The target is a DUF2141 domain-containing protein from Roseobacteraceae.

Target sequence: MTRFLTLAAVLTVLSSPASAEGLRLTIDGTRNSQGNILIAVFSEAKAYETLDFWQAEAFAAVPARPGSTAHAFPELTAGPYAVVLFHDENGDEDLNFNGGRPLEGIGVSGAGSPQDEPGFAEASVAPGNTKIHVFYGG

Starting binder sequence: MRERFRVLGFRIELEPLPDGAYLVRYFAEYEDDDGNVHYEEYRAYFKDGKLTIEVDDPDLKLRLIFEFIAFMMR

The two are predicted to dock like this:
């Protein structure tokens, strides 16, 4: 029995149980149905912050749909997770680059603009439903 | 459930080819769940901004695509 709340007192941070339904993504802002959305999921801060994809916990490639694309990782039930994704619009190759950058859209959990580069804590999401917006540079 | 591997070493080398393409060579050293160490080499081709990976396993191909992205961004 304790009268103390978690740090900051108003936070419900420790009462969020893991979801048995896993991580579910709604990927917004896809501009066409060309190619695939390539998804990587990180569960560790250092791997995410250094983009060490060999240490990523999960990957998927899903067909792109204009406006919105959905994908579920039913096995990802613990969290927290940071999600990085790319819209690879060229379906006949594995990837295209222009000047050392991917040509197509990019999305990261927690990013609200194309200039956002969230750190792991800001990018972190629990299992359950998460919306990620795709931003295009060119 | 995806299996996890502990990566012990990983590098990418680019080898120039006559037509302005590159042979992309991935070298991975990893430890499996039983503690056995594996050495793997994978190949891809990079030409005119297009990467084509010689791996058929879709999960491994995705991992290699993302590793190449990280390599090119660094």

Every structure and binding outcome here is a computed prediction, and none has been measured.

Problem: Is the binder with E67S predicted to be weaker or stronger than the starting design?

Solution: Much stronger, by prediction. With Glu67 in its helix, the binder has no reliable placement on the target. With Ser67 it finds one, and the serine just grazes target Phe53 and Trp54. Since serine makes so little contact, the gain probably comes from removing a long, charged side chain beside these aromatic rings. E67S is carried forward.

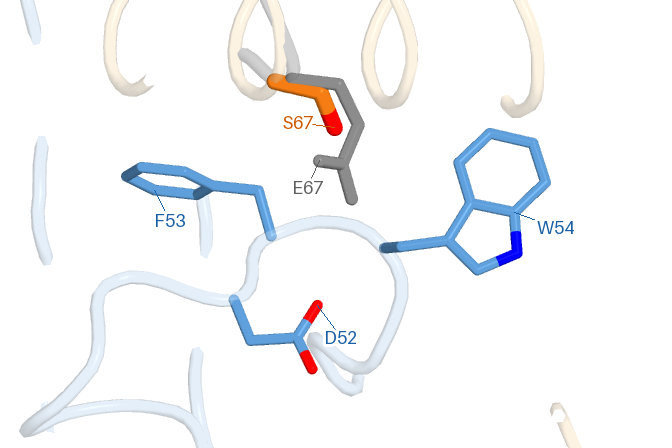
E67S near target Asp52, Phe53 and Trp54, with the old side chain gray, the new one orange and target residues blue. Each close-up shows one of several predicted models, with close polar atoms joined by dashes; only those that persist from model to model count as bonds in the text.

Problem: Relative to the best design so far, would F10I be expected to raise or lower binding?

Solution: Neither; predicted binding is about the same. In the binder's first strand, Ile10 rests against target Trp54 as Phe10 does, so a nonaromatic hydrophobic side chain seems to suffice. New backbone hydrogen bonds from binder Val7 and Leu8 to target Gln55, and from binder Gly9 to Trp54, bring no clear benefit. Phe10 stays.

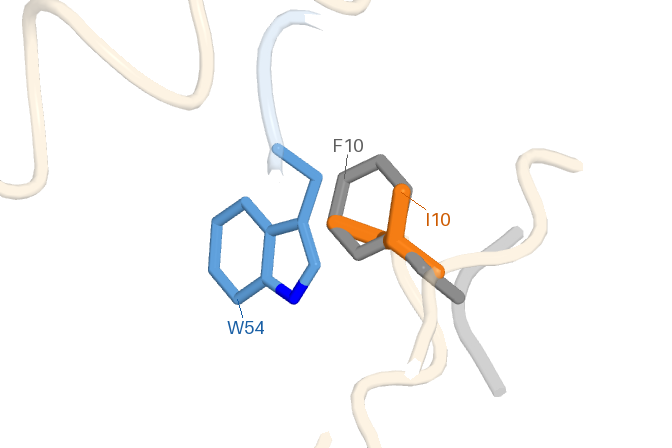
F10I beside target Trp54.

Problem: True or false: the M73F mutant is predicted to outperform the best design so far.

Solution: False, the two are expected to tie. Neither methionine nor phenylalanine at this end of the binder's helix keeps a lasting contact with the target, so the ring apparently has little to offer. Met73 stays.

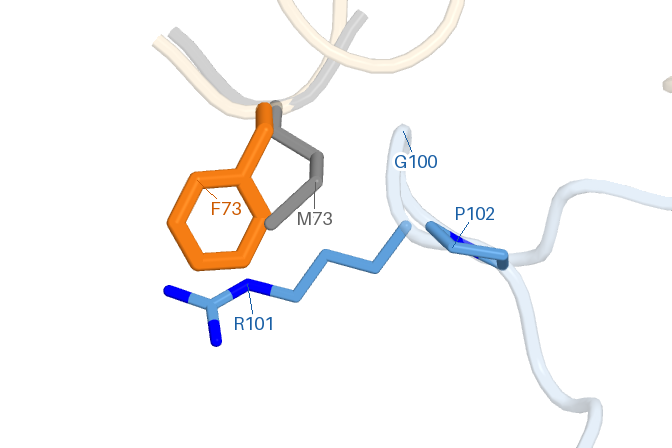
M73F with target Gly100, Arg101 and Pro102.

Problem: Is L51H tolerated without loss of predicted affinity?

Solution: Yes, with predicted affinity essentially unchanged. Leu51, in the binder's fourth strand, only brushes target Asp94 and Leu95. His51 forms a hydrogen bond with Leu95, but it runs between backbones and does not use the histidine ring. The swap is not kept.

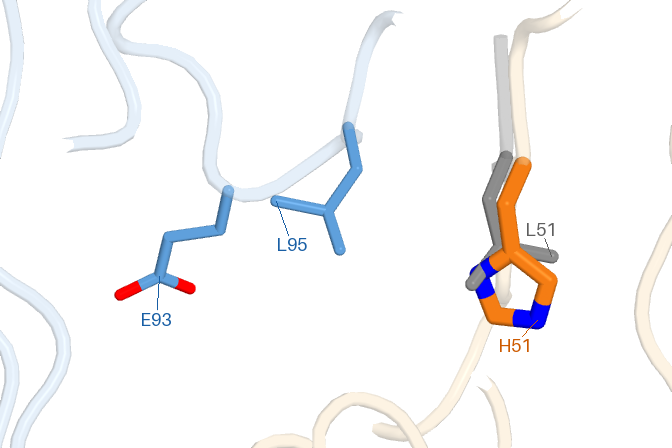
L51H with target Glu93 and Leu95.

Problem: With D59N+F66Y, would the binder be expected to hold the target more firmly?

Solution: No, far less firmly, and the prediction no longer settles on a pose. Both swaps lie in the binder's helix. Asp59 only skims target Phe59, whereas Phe66 nestles among target Leu38, Ile39, Ala40, Phe53, Phe59 and Phe86. Pushing a tyrosine hydroxyl into that hydrophobic pocket is the likelier cause, although D59N may contribute. Both are discarded.

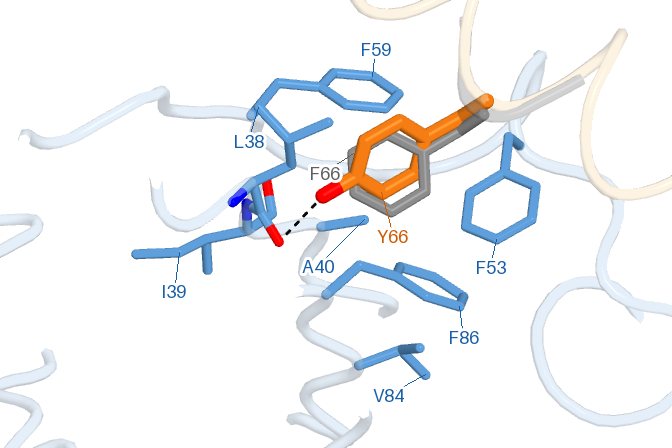
F66Y among target Leu38, Ile39, Ala40, Phe53, Phe59, Val84 and Phe86.

Problem: Weaker or stronger in prediction: the binder with R63Y?

Solution: Much weaker, with no dependable predicted pose. From the binder's helix, Arg63 hydrogen-bonds to the backbone of target Trp54 and Ala56 while lying against Trp54 and Phe59. Arginine suits such a site because its flexible stem covers nonpolar surface and its tip can donate several hydrogen bonds. A rigid tyrosine probably cannot do both jobs. Arg63 stays.

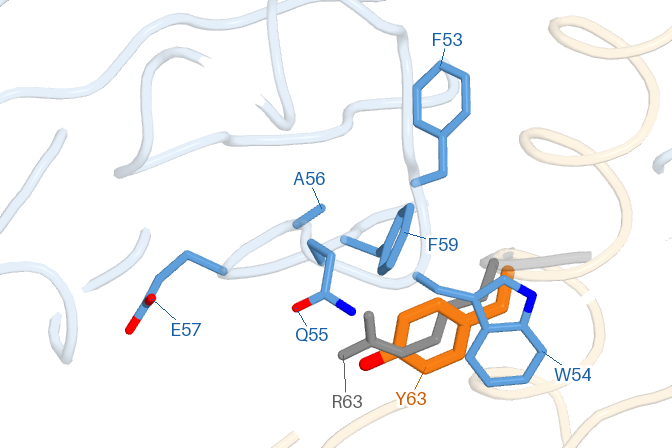
R63Y with target Phe53, Trp54, Gln55, Ala56, Glu57 and Phe59.

Problem: Would K61R+M73Y be expected to raise or lower binding relative to the best design so far?

Solution: Neither; it would likely leave binding unchanged. In the binder's helix, Lys61 forms a salt bridge with target Glu93, while Arg61 merely leans on that residue. Tyr73 reaches target Pro102, where Met73 has no steady partner. A loss and a gain may cancel, or both may be minor. Neither swap is kept.

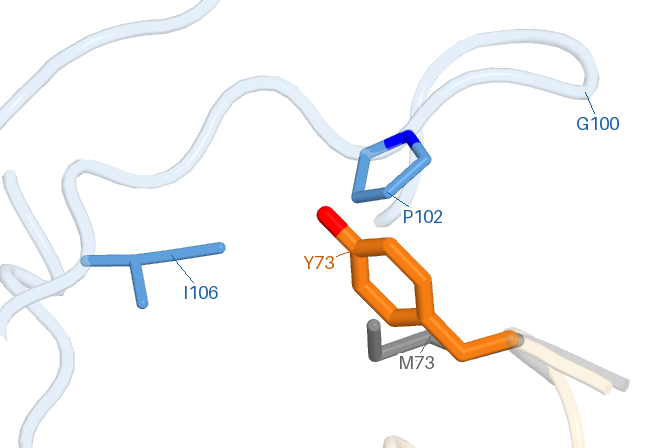
M73Y with target Gly100, Pro102 and Ile106.

Problem: True or false: the K50N mutant would be predicted to bind better than the best design so far.

Solution: False, the prediction is a tie. Lys50, in the binder's fourth strand, lies against target Asp94, while the shorter, neutral Asn50 lightly touches target Leu95 and Asn96. The lysine's contact with this loop therefore seems dispensable. The swap is set aside.

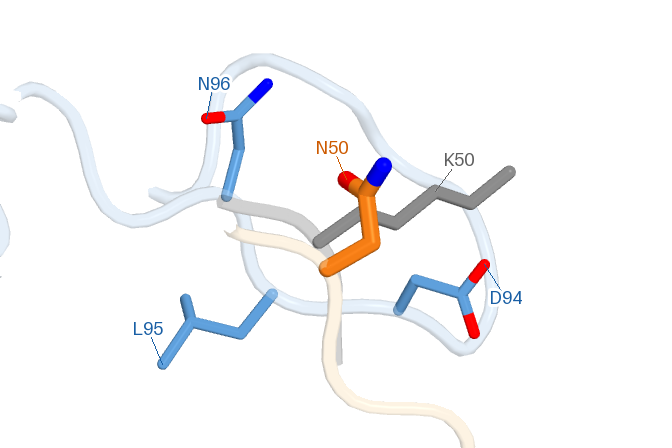
K50N with target Asp94, Leu95 and Asn96.

Problem: Can the binder take A28V+F66Y without losing predicted affinity?

Solution: No, predicted affinity falls sharply and the pose becomes uncertain. Ala28, in the binder's second strand, sits against target Trp54, where a branched valine could be cramped. Binder Phe66 again acquires a hydroxyl in its hydrophobic pocket. Both mutants containing F66Y fare badly, which casts suspicion on that swap, though it is not tested alone. Ala28 and Phe66 stay.

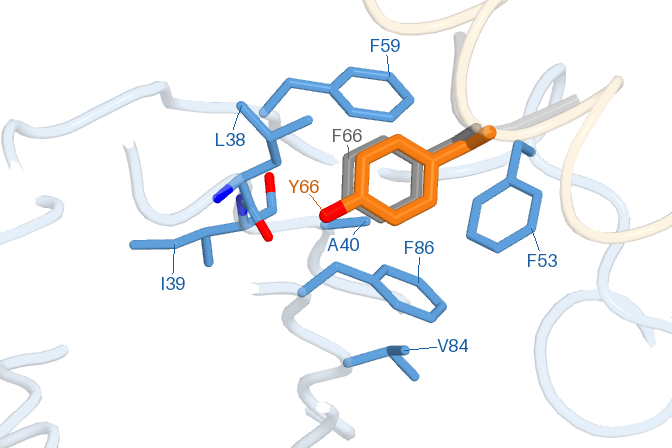
F66Y with target Leu38, Ile39, Ala40, Phe53, Phe59, Val84 and Phe86.

Problem: Would V7P be expected to give the binder a firmer hold on the target?

Solution: Yes, a firmer hold is predicted. Val7, in the binder's first strand, contacts target Trp54. Pro7 rests against both Trp54 and Gln55 and makes a backbone hydrogen bond to Gln55. New backbone bonds also link binder Leu8 to Gln55 and binder Glu29 to Trp54. Binder Arg74 bonds to the backbone of target Thr50, while binder Leu64 leaves Trp54.

Proline may fix the strand in a shape that fits this site. Similar backbone bonds appear with F10I without benefit, however, so they are unlikely to be the whole explanation. V7P joins E67S in the best design so far.

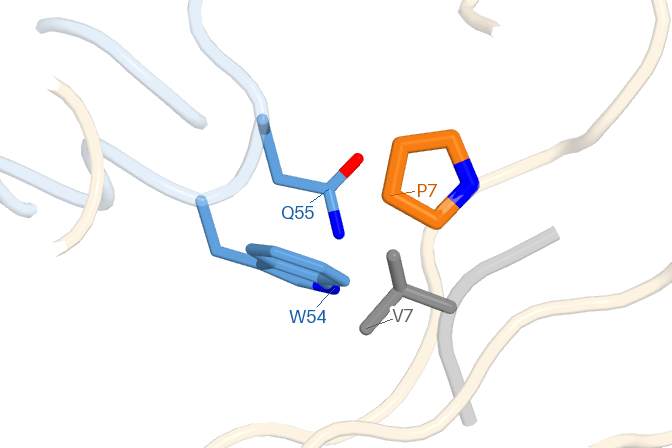
V7P beside target Trp54 and Gln55.

Problem: Is the binder with R74M predicted to be weaker or stronger?

Solution: Neither, according to the prediction. At the binder's tail, Met74 gives up the arginine's hydrogen bond to the backbone of target Thr50 and finds no regular partner. Meanwhile, binder Arg63 gains a bond to the backbone of target Phe53, and binder Met72 meets target Phe97. Either these compensate or the tail's bond is worth little. Arg74 stays.

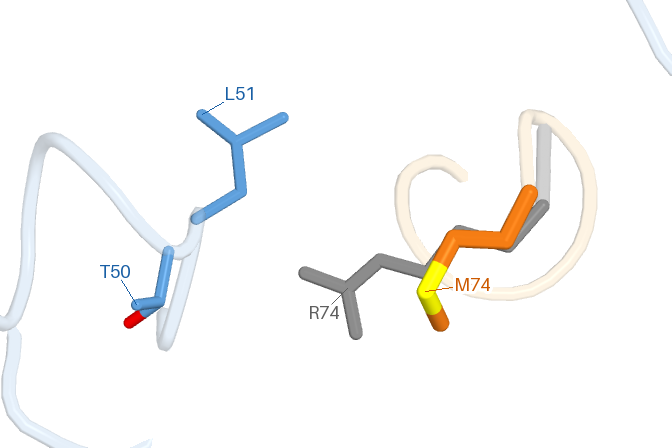
R74M with target Thr50 and Leu51.

Problem: Relative to the best design so far, is F10R likely to raise or lower predicted binding?

Solution: Lower it, most likely. Arg10 keeps the first strand's contact with target Trp54 and adds a salt bridge to target Asp52. Yet binder Pro7 loses contact with Trp54, and both Pro7 and Leu8 lose their backbone bonds to target Gln55. New contacts from binder Leu62, Arg63 and Leu64 do not make up the difference. Since isoleucine is tolerated here, the position seems to prefer a hydrophobic residue, with arginine perhaps drawing the strand out of place. Phe10 stays.

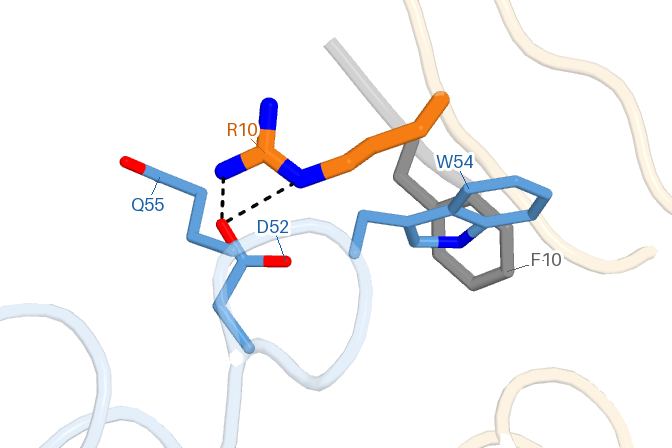
F10R with target Asp52, Trp54 and Gln55.

Problem: True or false: I53K would beat the best design so far in predicted binding.

Solution: False, they come out about level in prediction. Ile53, in the binder's fourth strand, makes a backbone hydrogen bond to target Asp94. Lys53 loses it and only grazes target Glu93, forming no salt bridge despite the opposite charges. Contact with target Phe97 passes from binder Ile69 to Met72. The swap is not kept.

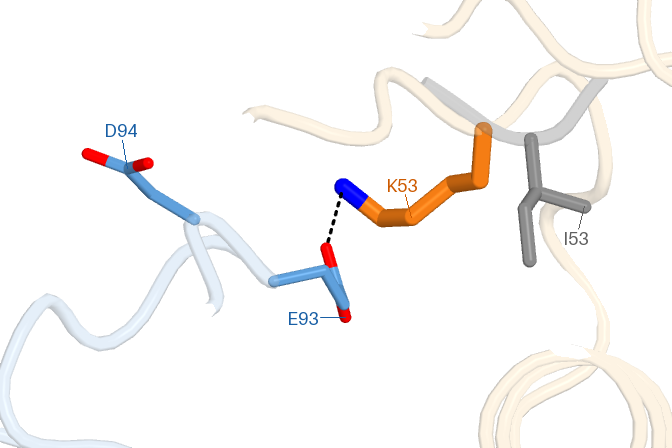
I53K with target Glu93 and Asp94.

Problem: Is M72V tolerated with no drop in predicted affinity?

Solution: Yes, predicted affinity holds about steady. Near the end of the binder's helix, Met72 skims target Gly100, whereas Val72 settles against target Phe97. The pairing is chemically reasonable, but extra hydrophobic contact here seems to earn little. The swap is set aside.

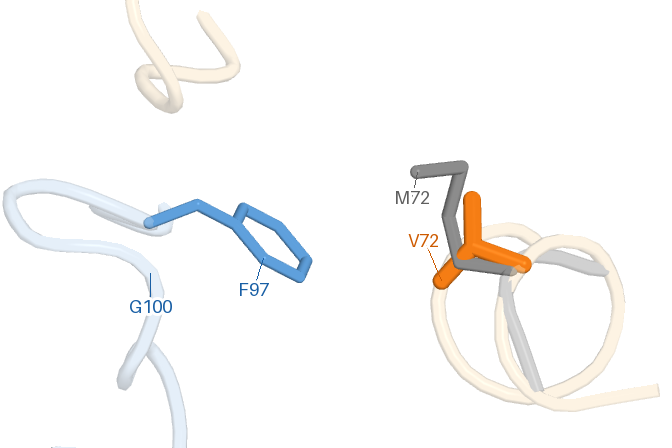
M72V with target Phe97 and Gly100.

Problem: Carrying K50R+M72R, would the binder be expected to grip the target more firmly?

Solution: Yes, more firmly in the prediction. In the best design so far, binder Lys50 lies against target Asn96 and binder Met72 brushes target Gly100. In the mutant, Arg50 has only slight contact with target Asp92, and Arg72 with target Phe97 and Gly100. Binder Arg74 loses its bond to target Thr50.

These contacts do not explain the gain. Added positive charge might suit the acidic target loop containing Asp92, Glu93 and Asp94, but neither swap can be credited separately. Both are carried forward with E67S and V7P.

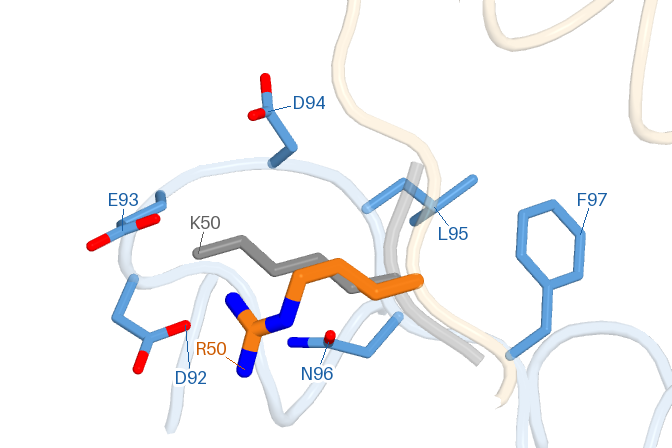
K50R with target Asp92, Glu93, Asp94, Leu95, Asn96 and Phe97.

Problem: Weaker or stronger, as modelled: the binder with S67N?

Solution: Weaker, as modelled. Binder Ser67 hardly meets target Phe53 and Trp54, while Asn67 presses against Phe53 and hydrogen-bonds to the backbone of Trp54. More contact does not help here. Serine does better than both asparagine and glutamate, suggesting that this face of the helix needs a small residue to seat properly. Ser67 stays.

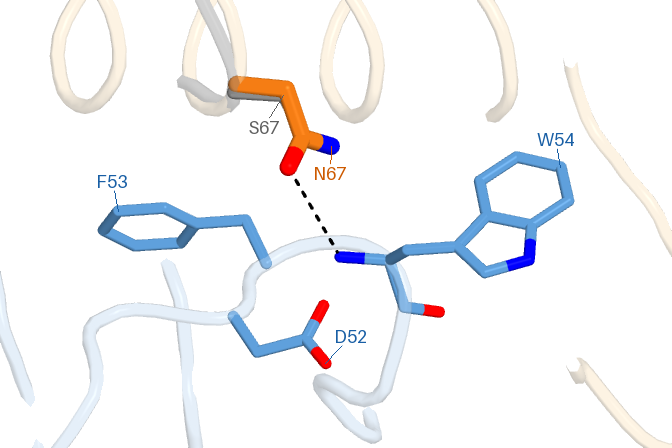
S67N with target Asp52, Phe53 and Trp54.

Problem: Would K61Q+I69L be expected to raise or lower binding against the best design so far?

Solution: Lower it, and by a large predicted margin. In the binder's helix, Lys61 now touches target Glu93 only lightly, and neutral Gln61 has no steady contact. Ile69 fits against target Phe86, Leu95 and Phe97, while Leu69 keeps Phe86 and Leu95 but loses Phe97. A poorer hydrophobic fit, lost charge attraction or both could be responsible. Neither swap is kept.

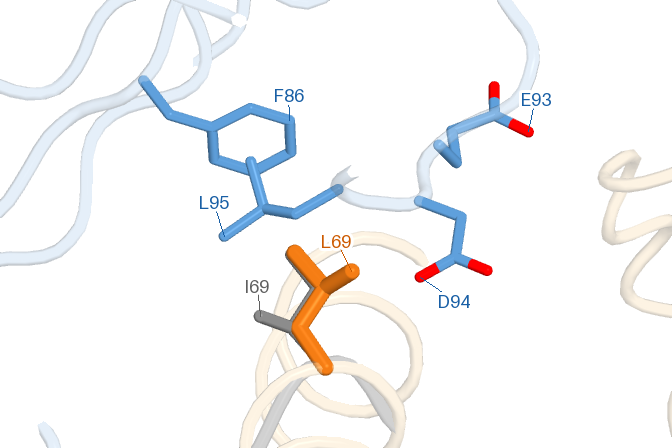
I69L with target Phe86, Glu93, Asp94 and Leu95, the old binder overlaid on the new pose.

Problem: True or false: the K61Q+F71E mutant is expected to outperform the best design so far.

Solution: False, it is predicted to underperform. Binder Gln61 again gives up the light contact with target Glu93. Helix position 71 has no lasting target contact as either phenylalanine or glutamate. Both swaps make the binder more negative, which may be unfavorable near the acidic loop, and losing Phe71 could also disturb the binder's own fold. Their effects cannot be separated, and both are discarded.

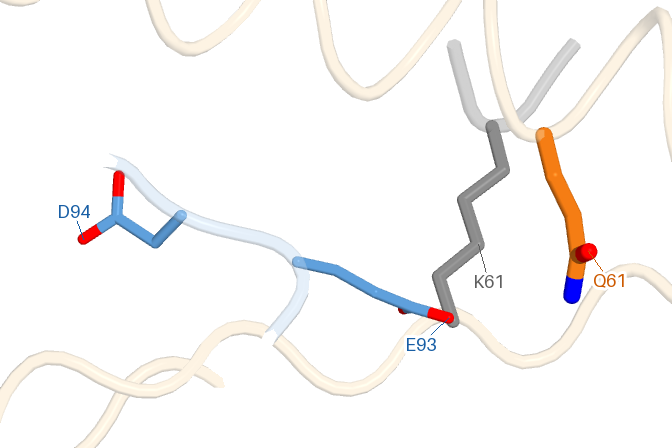
K61Q with target Glu93 and Asp94.

Problem: Is F27L tolerated without loss of predicted affinity?

Solution: No, predicted affinity drops. Neither Phe27 nor Leu27, in the binder's second strand, is in steady contact with the target, so contacts offer no explanation. The larger ring may support the fold that presents neighboring Ala28 and Glu29 to target Trp54. Phe27 stays.

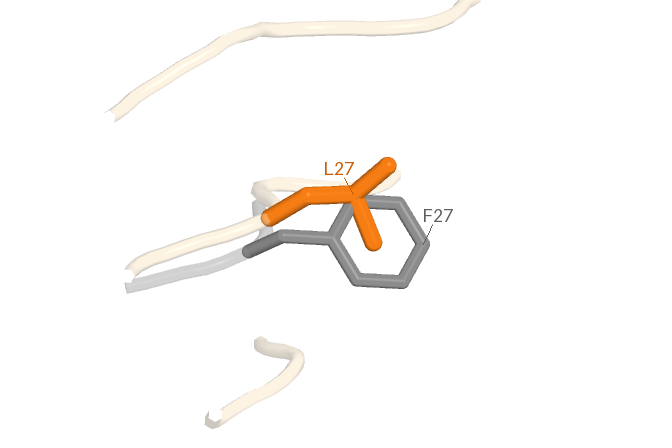
F27L, with no target residue close enough to be drawn.

The best design overall carries V7P+K50R+E67S+M72R. It has a confidently modelled interface and is predicted to bind far better than the starting design.

Final binder sequence: MRERFRPLGFRIELEPLPDGAYLVRYFAEYEDDDGNVHYEEYRAYFKDGRLTIEVDDPDLKLRLIFSFIAFRMR

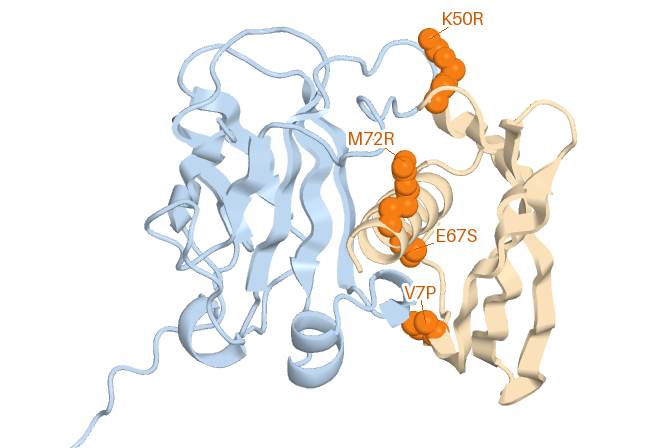
The whole final complex, with the target pale blue, the binder pale orange and the side chains that differ from the start as orange spheres.

The predictions favor a binder that surrounds target Trp54 and fills the neighboring hydrophobic pocket. Binder Phe5, Pro7, Phe10, Ala28, Tyr30, Tyr42 and Leu60 gather around the tryptophan, while the backbone of binder Pro7, Leu8, Gly9 and Glu29 hydrogen-bonds to Trp54 or Gln55. Proline is preferred to valine at position 7, and position 10 accepts phenylalanine or isoleucine.

On the binder's helix, the favored arrangement has Phe66 in the pocket lined by target Leu38, Ile39, Ala40, Phe53, Phe59 and Phe86, with Arg63 bonding to the backbone of target Trp54 and Ala56. Hydrophobic residues flank them: Leu62 against target Phe59, Ala60 and Ala61, Ile69 against target Phe86, Leu95 and Phe97, and Ala70 against target Phe53. Position 67 does best with a small serine. Arginines at 50 and 72 help as a pair, while the swaps tried at 51, 53, 73 and 74 make little difference.

The predictions argue against glutamate or asparagine at binder position 67, tyrosine at 63, arginine at 10 and leucine at 27. F66Y, K61Q and I69L are also suspect, although each is seen only alongside another swap. An added hydrogen bond or salt bridge is no guarantee of better predicted binding, and preserving the fit around target Phe53 and Trp54 appears to matter more.